# Reading the interface between a minibinder and a NUDIX hydrolase

The target, a NUDIX-family hydrolase from the Microgenomates group: MDKYQKVAVHAYIKSDDGKFLVTKRSPINDFLPNFFDIPGGTVEFGEDPKEALKREIFEETGLEVKIERPIYIYSEVQKEERHQIWIIYECEFKGGEIKLNPEEHNEYKWVDSKEAQKLPKIIFLEELLKYFNELQSK

The starting design, a 73-residue minibinder: QEEEEEEEYFSEEEVRQLLQQAQRAMQRMDEDDELFQQFNQLAFDLVKNPNSPDAKIIIDQIKKLLEIEEERR

This is the structural model for those sequences.
């Protein structure tokens, strides 16, 4: 049985007012349609993680952002063969018009943590928000 | 005659936790698994209209699928 790791990078893109960008998965998506996630995707073989993140952000939103630092790592084993690793980077929104790829995402929102808690969301984003809450409660 | 008003609602937190469990189950199986497809459809239906009269039925179906998936592990 071939077991392997796969790495994805995602962007916690902050605006000046303390909100962050979420995108809603298209209703025609094969996986969790209408759930919210944050921009990102797979790091290709040989690709630098920050370059992968810039590429994915631009492809999905049309934005160019300042990538600050990694802030969270989440992982799980899928199908007993794929060790999926997500690396979340904090990013700074510098303006610009968001232009989504409607095949992937058909809506976006700027949300704070309370608003985000109520949204149906991808698991790693759910875990990220739990992590933020734990930091605040300490 | 007043039985229909009790134990029919679910908190937002319970629904969110259930959807999280469904997501984790889906990630443990192939996308062409019938169970994967059922989880995906039920999650979509629940998210689309979480306050519908059908929400309890959908929730119960997700819970049943989670039991089936756990037994397969």
């Amino acid at each position: 049985m071939d077991k392997y790791q796969k790495v994805a990078v995602h962007a916690y893109i902050k605006s000046d007012d303390g909100k962050f960008l979420v995108t809603k998965r298209s209703p025609i998506n094969d996986f969790l349609p209408n759930f919210f996630d944050i921009p990102g995707g797979t790091v290709e073989f040989g690709e630098d993680p920050k370059e992968a993140l810039k590429r994915e952000i631009f492809e999905e939103t049309g934005l160019e952002v300042k990538i600050e630092r990694p802030i969270y790592i989440y992982s799980e084993v899928q199908k007993e063969e794929r060790h999926q690793i997500w690396i979340i980077y904090e990013c700074e929104f510098k303006g610009g018009e968001i232009k989504l790829n409607p095949e992937e995402h058909n809506e976006y929102k700027w949300v704070d943590s309370k608003e985000a808690q109520k949204l149906p969301k991808i698991i790693f984003l759910e875990e990220l928000l739990k992590y933020f809450n734990e930091l605040q409660s300490k | 005659q007043e039985e229909e008003e009790e134990e029919e609602y679910f908190s937002e937190e319970e629904v969110r936790q259930l959807l999280q469990q469904a997501q984790r189950a889906m990630q443990r199986m192939d996308e062409d698994d019938e169970l994967f497809q059922q989880f995906n459809q039920l999650a979509f239906d629940l998210v689309k209209n979480p306050n519908s009269p059908d929400a309890k039925i959908i929730i119960d179906q997700i819970k049943k699928l989670l039991e089936i998936e756990e037994e397969r592990r």

The target site combines hydrophobic side chains (F31, L32, F35, P120, I122, I123) with charged ones (D30, E76, K79, K121, E126, E127). Target V77 and Q78 lie on a strand leading into the K79 loop. The binder faces this surface mainly with helices 2 and 3.

All structures and outcomes here come from computational prediction of the interface, not from measurement. Each step makes replacements in the incumbent, the best binder design so far, and is compared with it.

## 1. M26→Q/Q27→R

What happens when helix 2 trades a methionine for an amide and gains a positive charge?

Prediction: The modelled interface deteriorates sharply, and the starting design stays. Binder M26 rests against target F31 and L32, while binder Q27 lies against target Q78 and shares a backbone hydrogen bond with target K79. The variant cannot be placed reliably. Glutamine may suit the hydrophobic patch poorly, or arginine may repel the lysine.

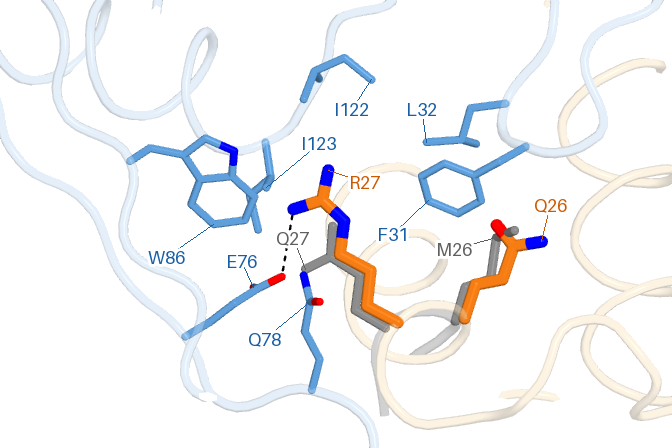
M26→Q/Q27→R with target F31, L32 and Q78, showing old side chains in gray, new ones in orange and target residues in blue. These views use one predicted model apiece and draw its polar contacts as dashes; the text counts only contacts that most of the models share.

## 2. S11→T

Does an extra methyl group in a binder loop matter?

Prediction: The ranking is essentially unchanged, and the incumbent remains. Neither serine nor threonine makes a lasting contact with the target, so the methyl probably has nothing to engage.

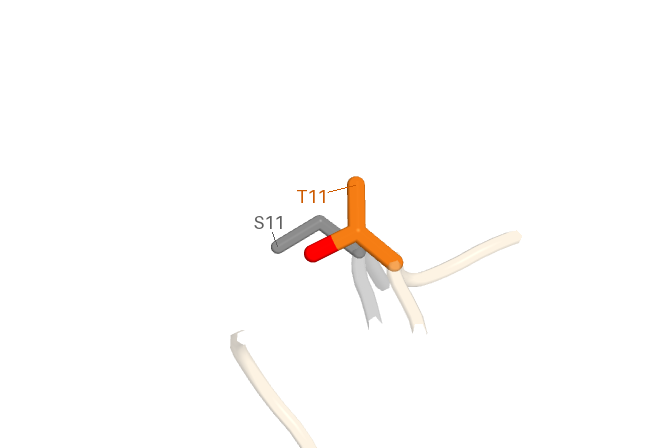
S11→T, with no target residue near enough to be drawn.

## 3. R16→Y/Q20→H

How does helix 2 fare with two aromatic rings in place of flexible side chains?

Prediction: This is a poorer predicted binder, and it is dropped. Binder R16 touches target E126 but sits near the like charge of target K121. Binder Q20 meets target I123 and hydrogen-bonds to target E127. The variant's position is uncertain, so we can only suspect that one or both rings fit less readily.

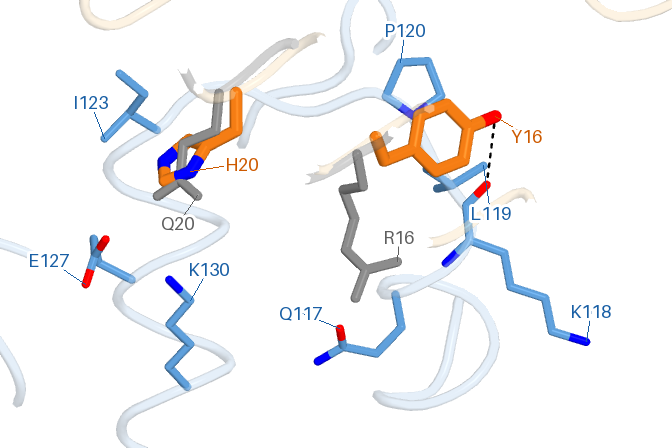
R16→Y/Q20→H with target K118, P120, I123 and E127.

## 4. Q20→N/M26→I

What about a shorter amide and a branched hydrophobe on the same helix?

Prediction: The variant ranks lower and is set aside. No dependable pose emerges, but both replacements reduce reach. Asparagine may fall short of target E127, and isoleucine may not follow methionine's path to target F31 and L32. Keeping a side chain's chemical class need not keep its geometry.

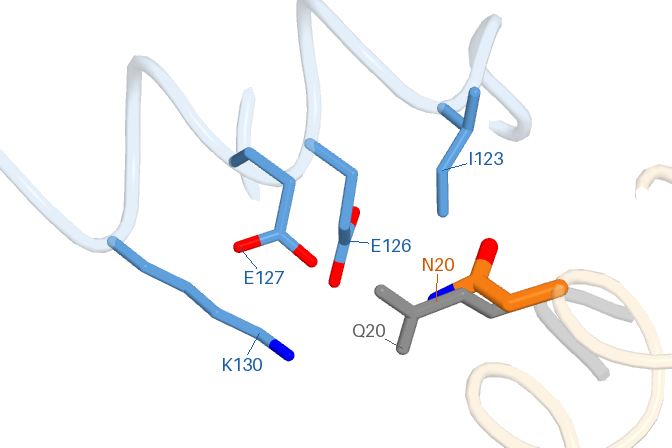
Q20→N with target I123, E126, E127 and K130.

## 5. F44→Y/V47→I

What do an added hydroxyl and a slightly larger hydrophobe do on helix 3?

Prediction: The modelled interface holds about level, so the incumbent stays. Binder F44 lies against target P33 and N34, whereas the tyrosine meets P33 and P27. Binder I47 keeps valine's partners, target F35 and P120, and adds N34. Binder R16 also picks up target K118. The contacts shift without an evident net benefit.

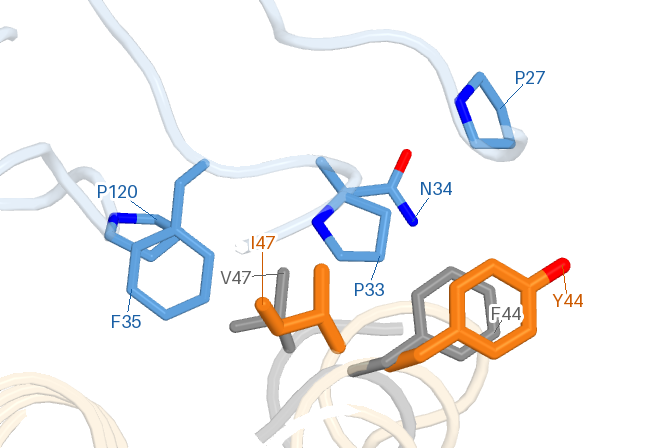
F44→Y/V47→I with target P27, P33, N34, F35 and P120.

## 6. L19→I/Q23→E

How much do a leucine isomer and an amide-to-acid swap change helix 2?

Prediction: The pair is predicted to diminish binding greatly and is discarded. Binder L19 leans on target F35. Binder Q23 nestles among target L32, F35, I122 and I123, hydrogen-bonding to the target backbone at K121 and I123. Glutamate cannot donate hydrogen bonds as the amide does, and its charge is costly to bury. That is a plausible cause, though the variant has no trustworthy pose and isoleucine may contribute.

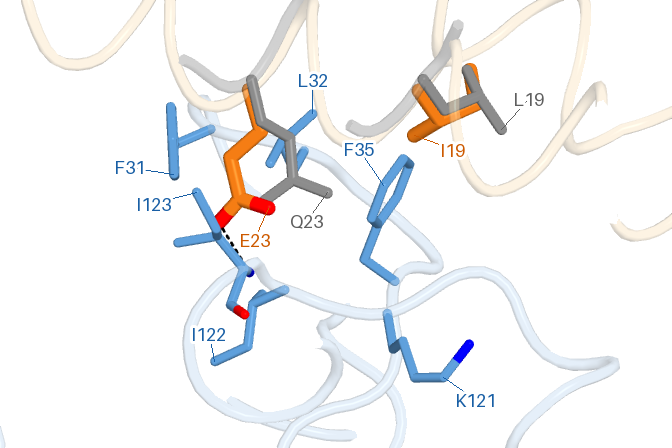
L19→I/Q23→E with target L32, F35, K121, I122 and I123.

## 7. Q23→Y/Q27→Y

What follows when two glutamines a helical turn apart become tyrosines?

Prediction: The design ranks far lower, leaving the incumbent in place. The model cannot settle on a bound arrangement. A large ring at binder position 23 probably cannot reproduce the amide's bonds to the target backbone, and another at 27 may crowd target Q78.

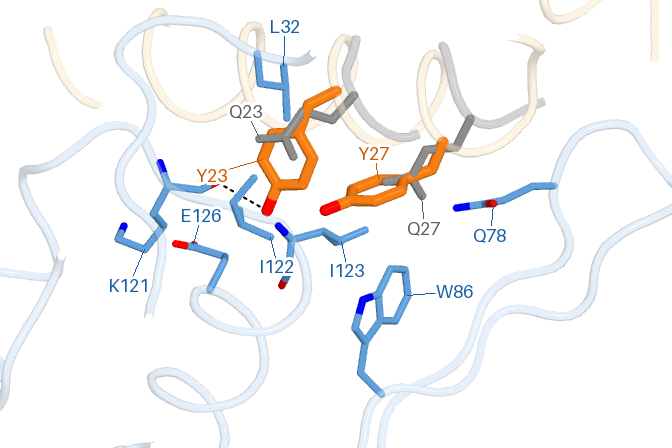
Q23→Y/Q27→Y with target L32, Q78, K121, I122 and I123.

## 8. R24→E/A43→S

What is the effect of a charge reversal on helix 2 and a new hydroxyl on helix 3?

Prediction: The result is a much poorer predicted binder and is not kept. Binder R24 forms salt bridges with target E76 and E127, hydrogen-bonds to target Y74 and lies against target I123. A glutamate would probably be repelled there. Serine also brings polarity to where binder A43 meets target F35. With no reliable pose, the blame cannot be divided.

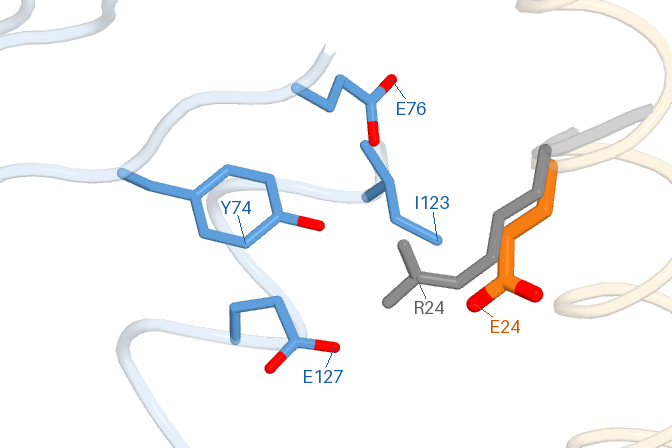
R24→E, with the variant laid onto the earlier design's pose, beside target Y74, E76, I123 and E127.

## 9. R28→Q

What happens when an arginine late in helix 2 becomes a neutral amide?

Prediction: The modelled interface improves greatly, and this design becomes the incumbent. Binder R28 only grazes target K79. The glutamine hydrogen-bonds to the target backbone at V77 and K79 and settles against target Q78. Binder Q27 loses its backbone bond to that lysine, but the exchange appears well worthwhile, probably because the new amide has the right length and bonding groups for this exposed backbone.

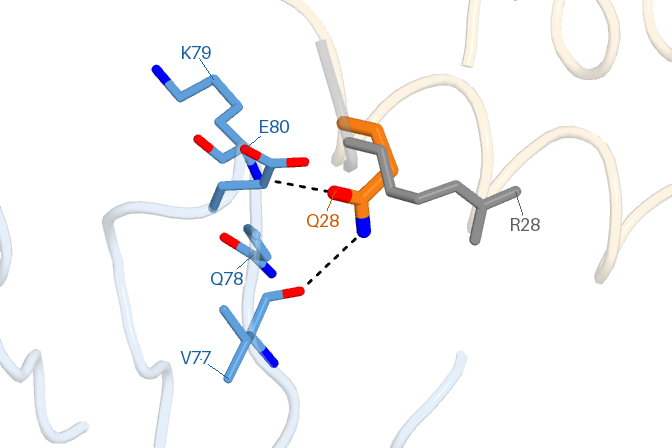
R28→Q with target V77, Q78, K79 and E80.

## 10. L19→V/Q23→M

How does helix 2 respond to a smaller hydrophobe and a nonpolar stand-in for glutamine?

Prediction: Predicted binding falls steeply, and the incumbent stands. The variant has no credible placement. Methionine could suit target L32, I122 and I123, but it cannot make binder Q23's hydrogen bonds to the target backbone. Valine may also be too short to reach target F35.

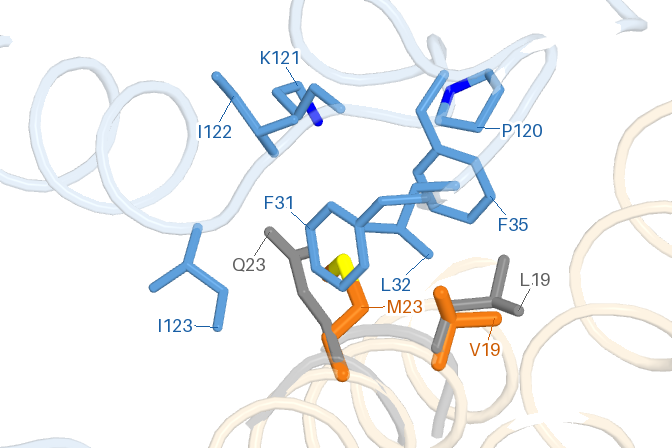
L19→V/Q23→M with target L32, F35, K121, I122 and I123.

## 11. E31→R/E67→R

What comes of turning two glutamates, in a loop and on helix 4, into arginines?

Prediction: The pair is predicted to boost binding and is carried forward. Neither glutamate has a steady target partner. Binder R31 now forms a salt bridge with target D30 and lies against target F31, while binder R67 still has no stable contact. Position 31 offers the visible explanation, although a contribution from 67, perhaps through overall charge, cannot be excluded.

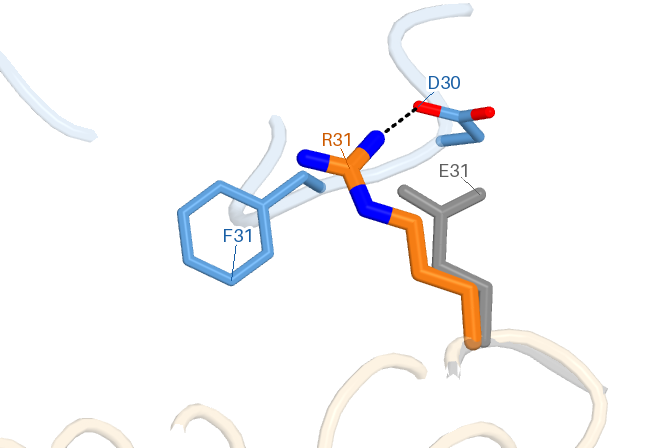
E31→R with target D30 and F31.

## 12. V47→I

What does this helix 3 replacement do by itself?

Prediction: It ranks lower, so valine stays. Both side chains touch target N34, F35 and P120, and the contacts do not explain the decline.

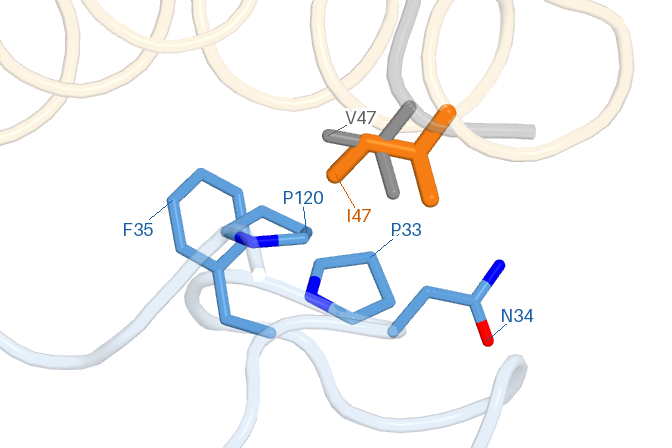
V47→I with target P33, N34, F35 and P120.

## 13. R16→L/Q27→A

What if two polar side chains on helix 2 become smaller and nonpolar?

Prediction: This is a better predicted binder and takes over as the incumbent. Binder R16 by now has a salt bridge with target E126 but remains close to target K121. Leucine gives up both the attraction and the repulsion, and instead rests against target K118 and P120. Binder A27 still touches target Q78, without glutamine's hydrogen bond to it. Nonpolar packing and relief of repulsion may outweigh the lost bonds, but neither replacement is tested alone.

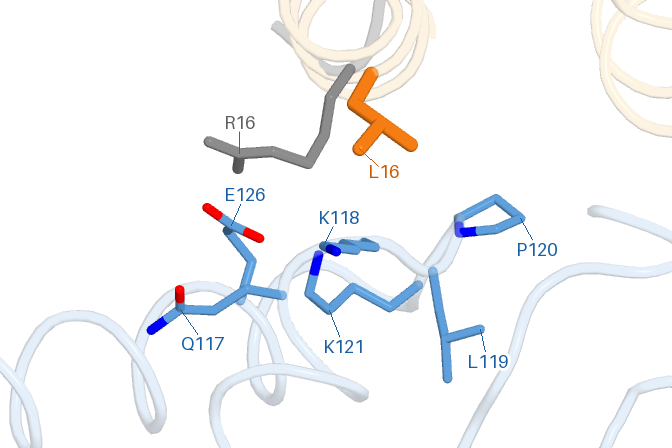
R16→L with target K118, P120, K121 and E126.

## 14. V47→I

How does isoleucine fare on helix 3 of this incumbent?

Prediction: The two designs rank about equally, and valine is retained. Binder I47 keeps target F35 and P120 but loses N34. The outcome differs from step 12, suggesting that the cost of the extra carbon depends on the rest of the design.

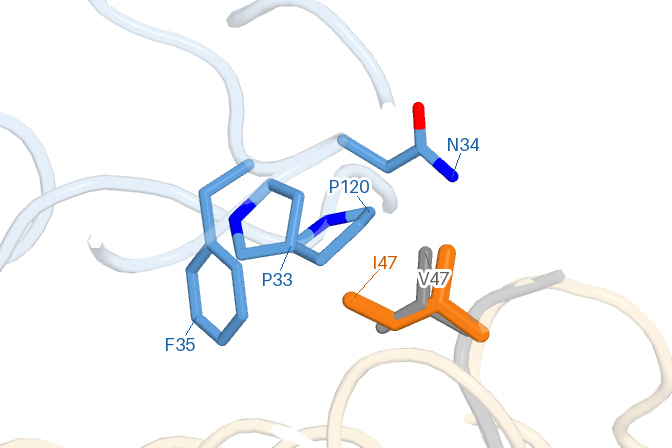
V47→I with target P33, N34, F35 and P120.

## 15. Q28→R/Q41→R

What happens when arginine returns to helix 2 and another appears on helix 3?

Prediction: The modelled interface deteriorates, and both glutamines stay. Binder R28 merely brushes target K79, losing the bonds to the target backbone at V77 and K79. Binder A27 gains a backbone bond with that lysine but leaves target Q78. Binder position 41 has no steady partner either way. Together with step 9, this points to position 28 as the likely cause.

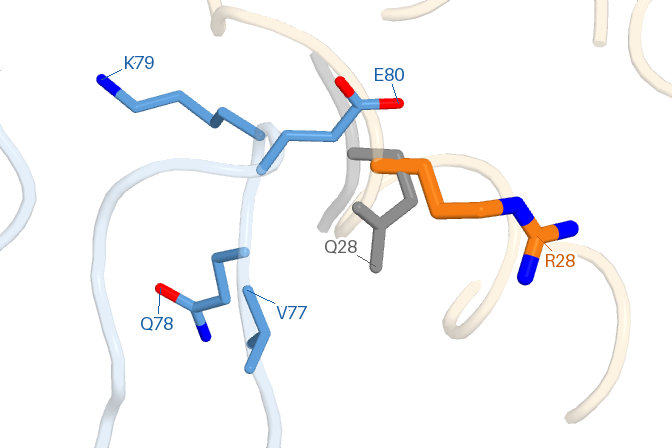
Q28→R with target V77, Q78, K79 and E80.

## 16. R24→T/F36→L

What is the result of shrinking one side chain on each of helices 2 and 3?

Prediction: The variant ranks far lower and is rejected. Binder R24, though near target K130, bridges to target E127 and lies against target I123, whereas threonine holds no steady contact. Binder F36 rests on target F31, which leucine scarcely reaches.

Elsewhere, binder Q20 loses target E126, binder M26 loses target F31, and binder Q28 loses its bond to target V77. Binder N40 gains target P33, but the overall pattern suggests that the interface loosens well beyond the replaced positions.

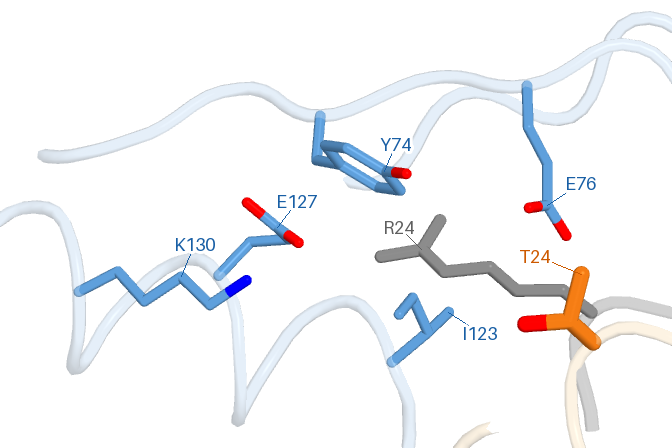
R24→T with target Y74, E76, I123, E127 and K130.

## 17. Q28→M

What does a nonpolar side chain of similar length do at this helix 2 position?

Prediction: Methionine is predicted to diminish binding, so the incumbent remains. It only skims target V77, Q78 and K79, and glutamine's hydrogen bonds disappear. Binder A27 regains its backbone bond to target K79, apparently without compensating. Since methionine is uncharged, removing arginine's charge is probably not the whole story at position 28: the amide itself seems to matter.

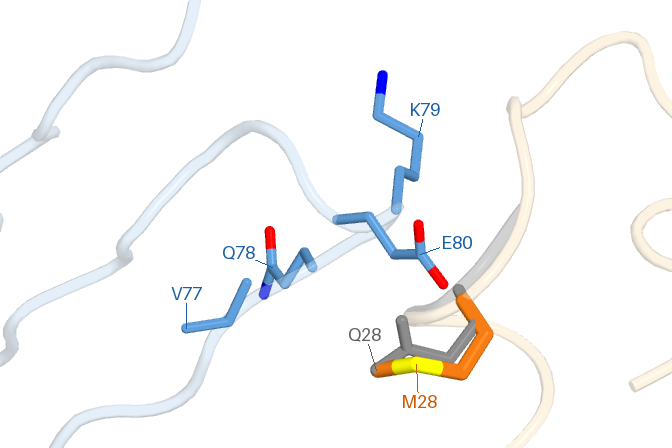
Q28→M with target V77, Q78, K79 and E80.

## 18. A43→G/V47→I

What if helix 3 loses a methyl at one position and gains a carbon a turn later?

Prediction: The design is a poorer predicted binder and is not adopted. Glycine loses binder A43's contact with target F35 and may also destabilize the helix. Binder I47 keeps target N34, F35 and P120. Because isoleucine alone is neutral on this incumbent in step 14, glycine is the likelier cause.

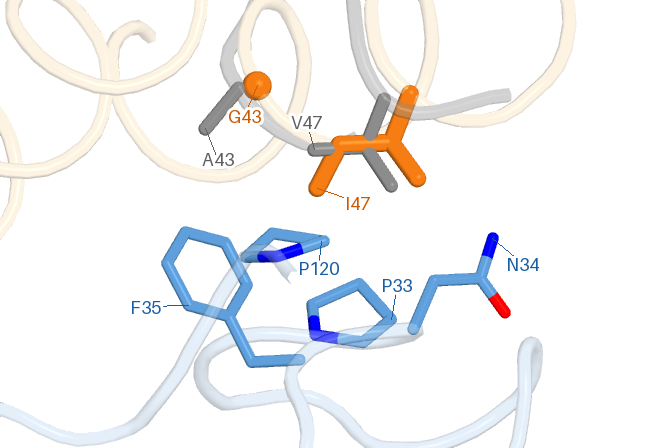
A43→G/V47→I with target P33, N34, F35 and P120.

## The resulting design

The best design comes from step 13 and carries R16→L/Q27→A/R28→Q/E31→R/E67→R. It ranks far higher than the start, and its interface is predicted with confidence.

Its sequence: QEEEEEEEYFSEEEVLQLLQQAQRAMAQMDRDDELFQQFNQLAFDLVKNPNSPDAKIIIDQIKKLLRIEEERR

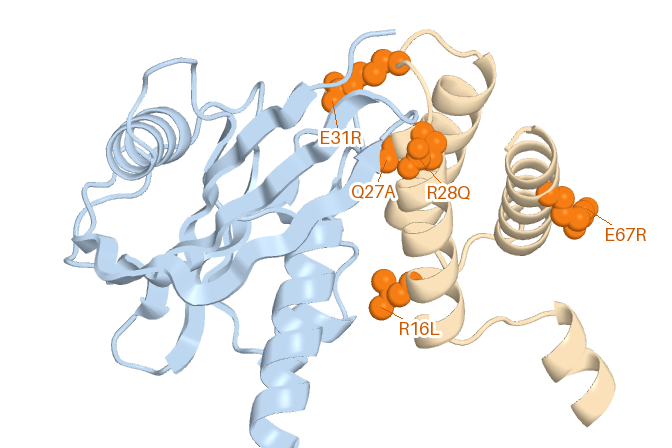
The whole final complex, with the target pale blue, the binder pale orange and side chains that differ from the start as orange spheres.

## What this target asks of a binder

The predictions favor amides that reach the target's backbone: binder Q28 at target V77 and K79, binder Q23 at target K121 and I123, binder Q20 at target K121, and binder N40 at target D30 and L32. The evidence is most direct for position 28. Every replacement at 23 accompanies a large predicted loss, though always with a second change.

They also favor nonpolar cover for the target's hydrophobic patches. Binder M26 and F36 meet target F31, binder L19, A43 and V47 gather around target F35, and binder F44 lies along target P27, P33 and N34. Leucine at binder position 16, beside target P120, is favored in combination with alanine at 27. Charges are best matched locally, as with binder R24 and target E127, binder R31 and target D30, and binder D30 and target K79.

The predictions argue against arginine or methionine at binder position 28 and find no benefit in isoleucine at 47. More tentatively, since these replacements come in pairs, they discourage abandoning the amide at 23, shortening or reversing the charge at 24, and trimming the side chains that cover target F31 and F35.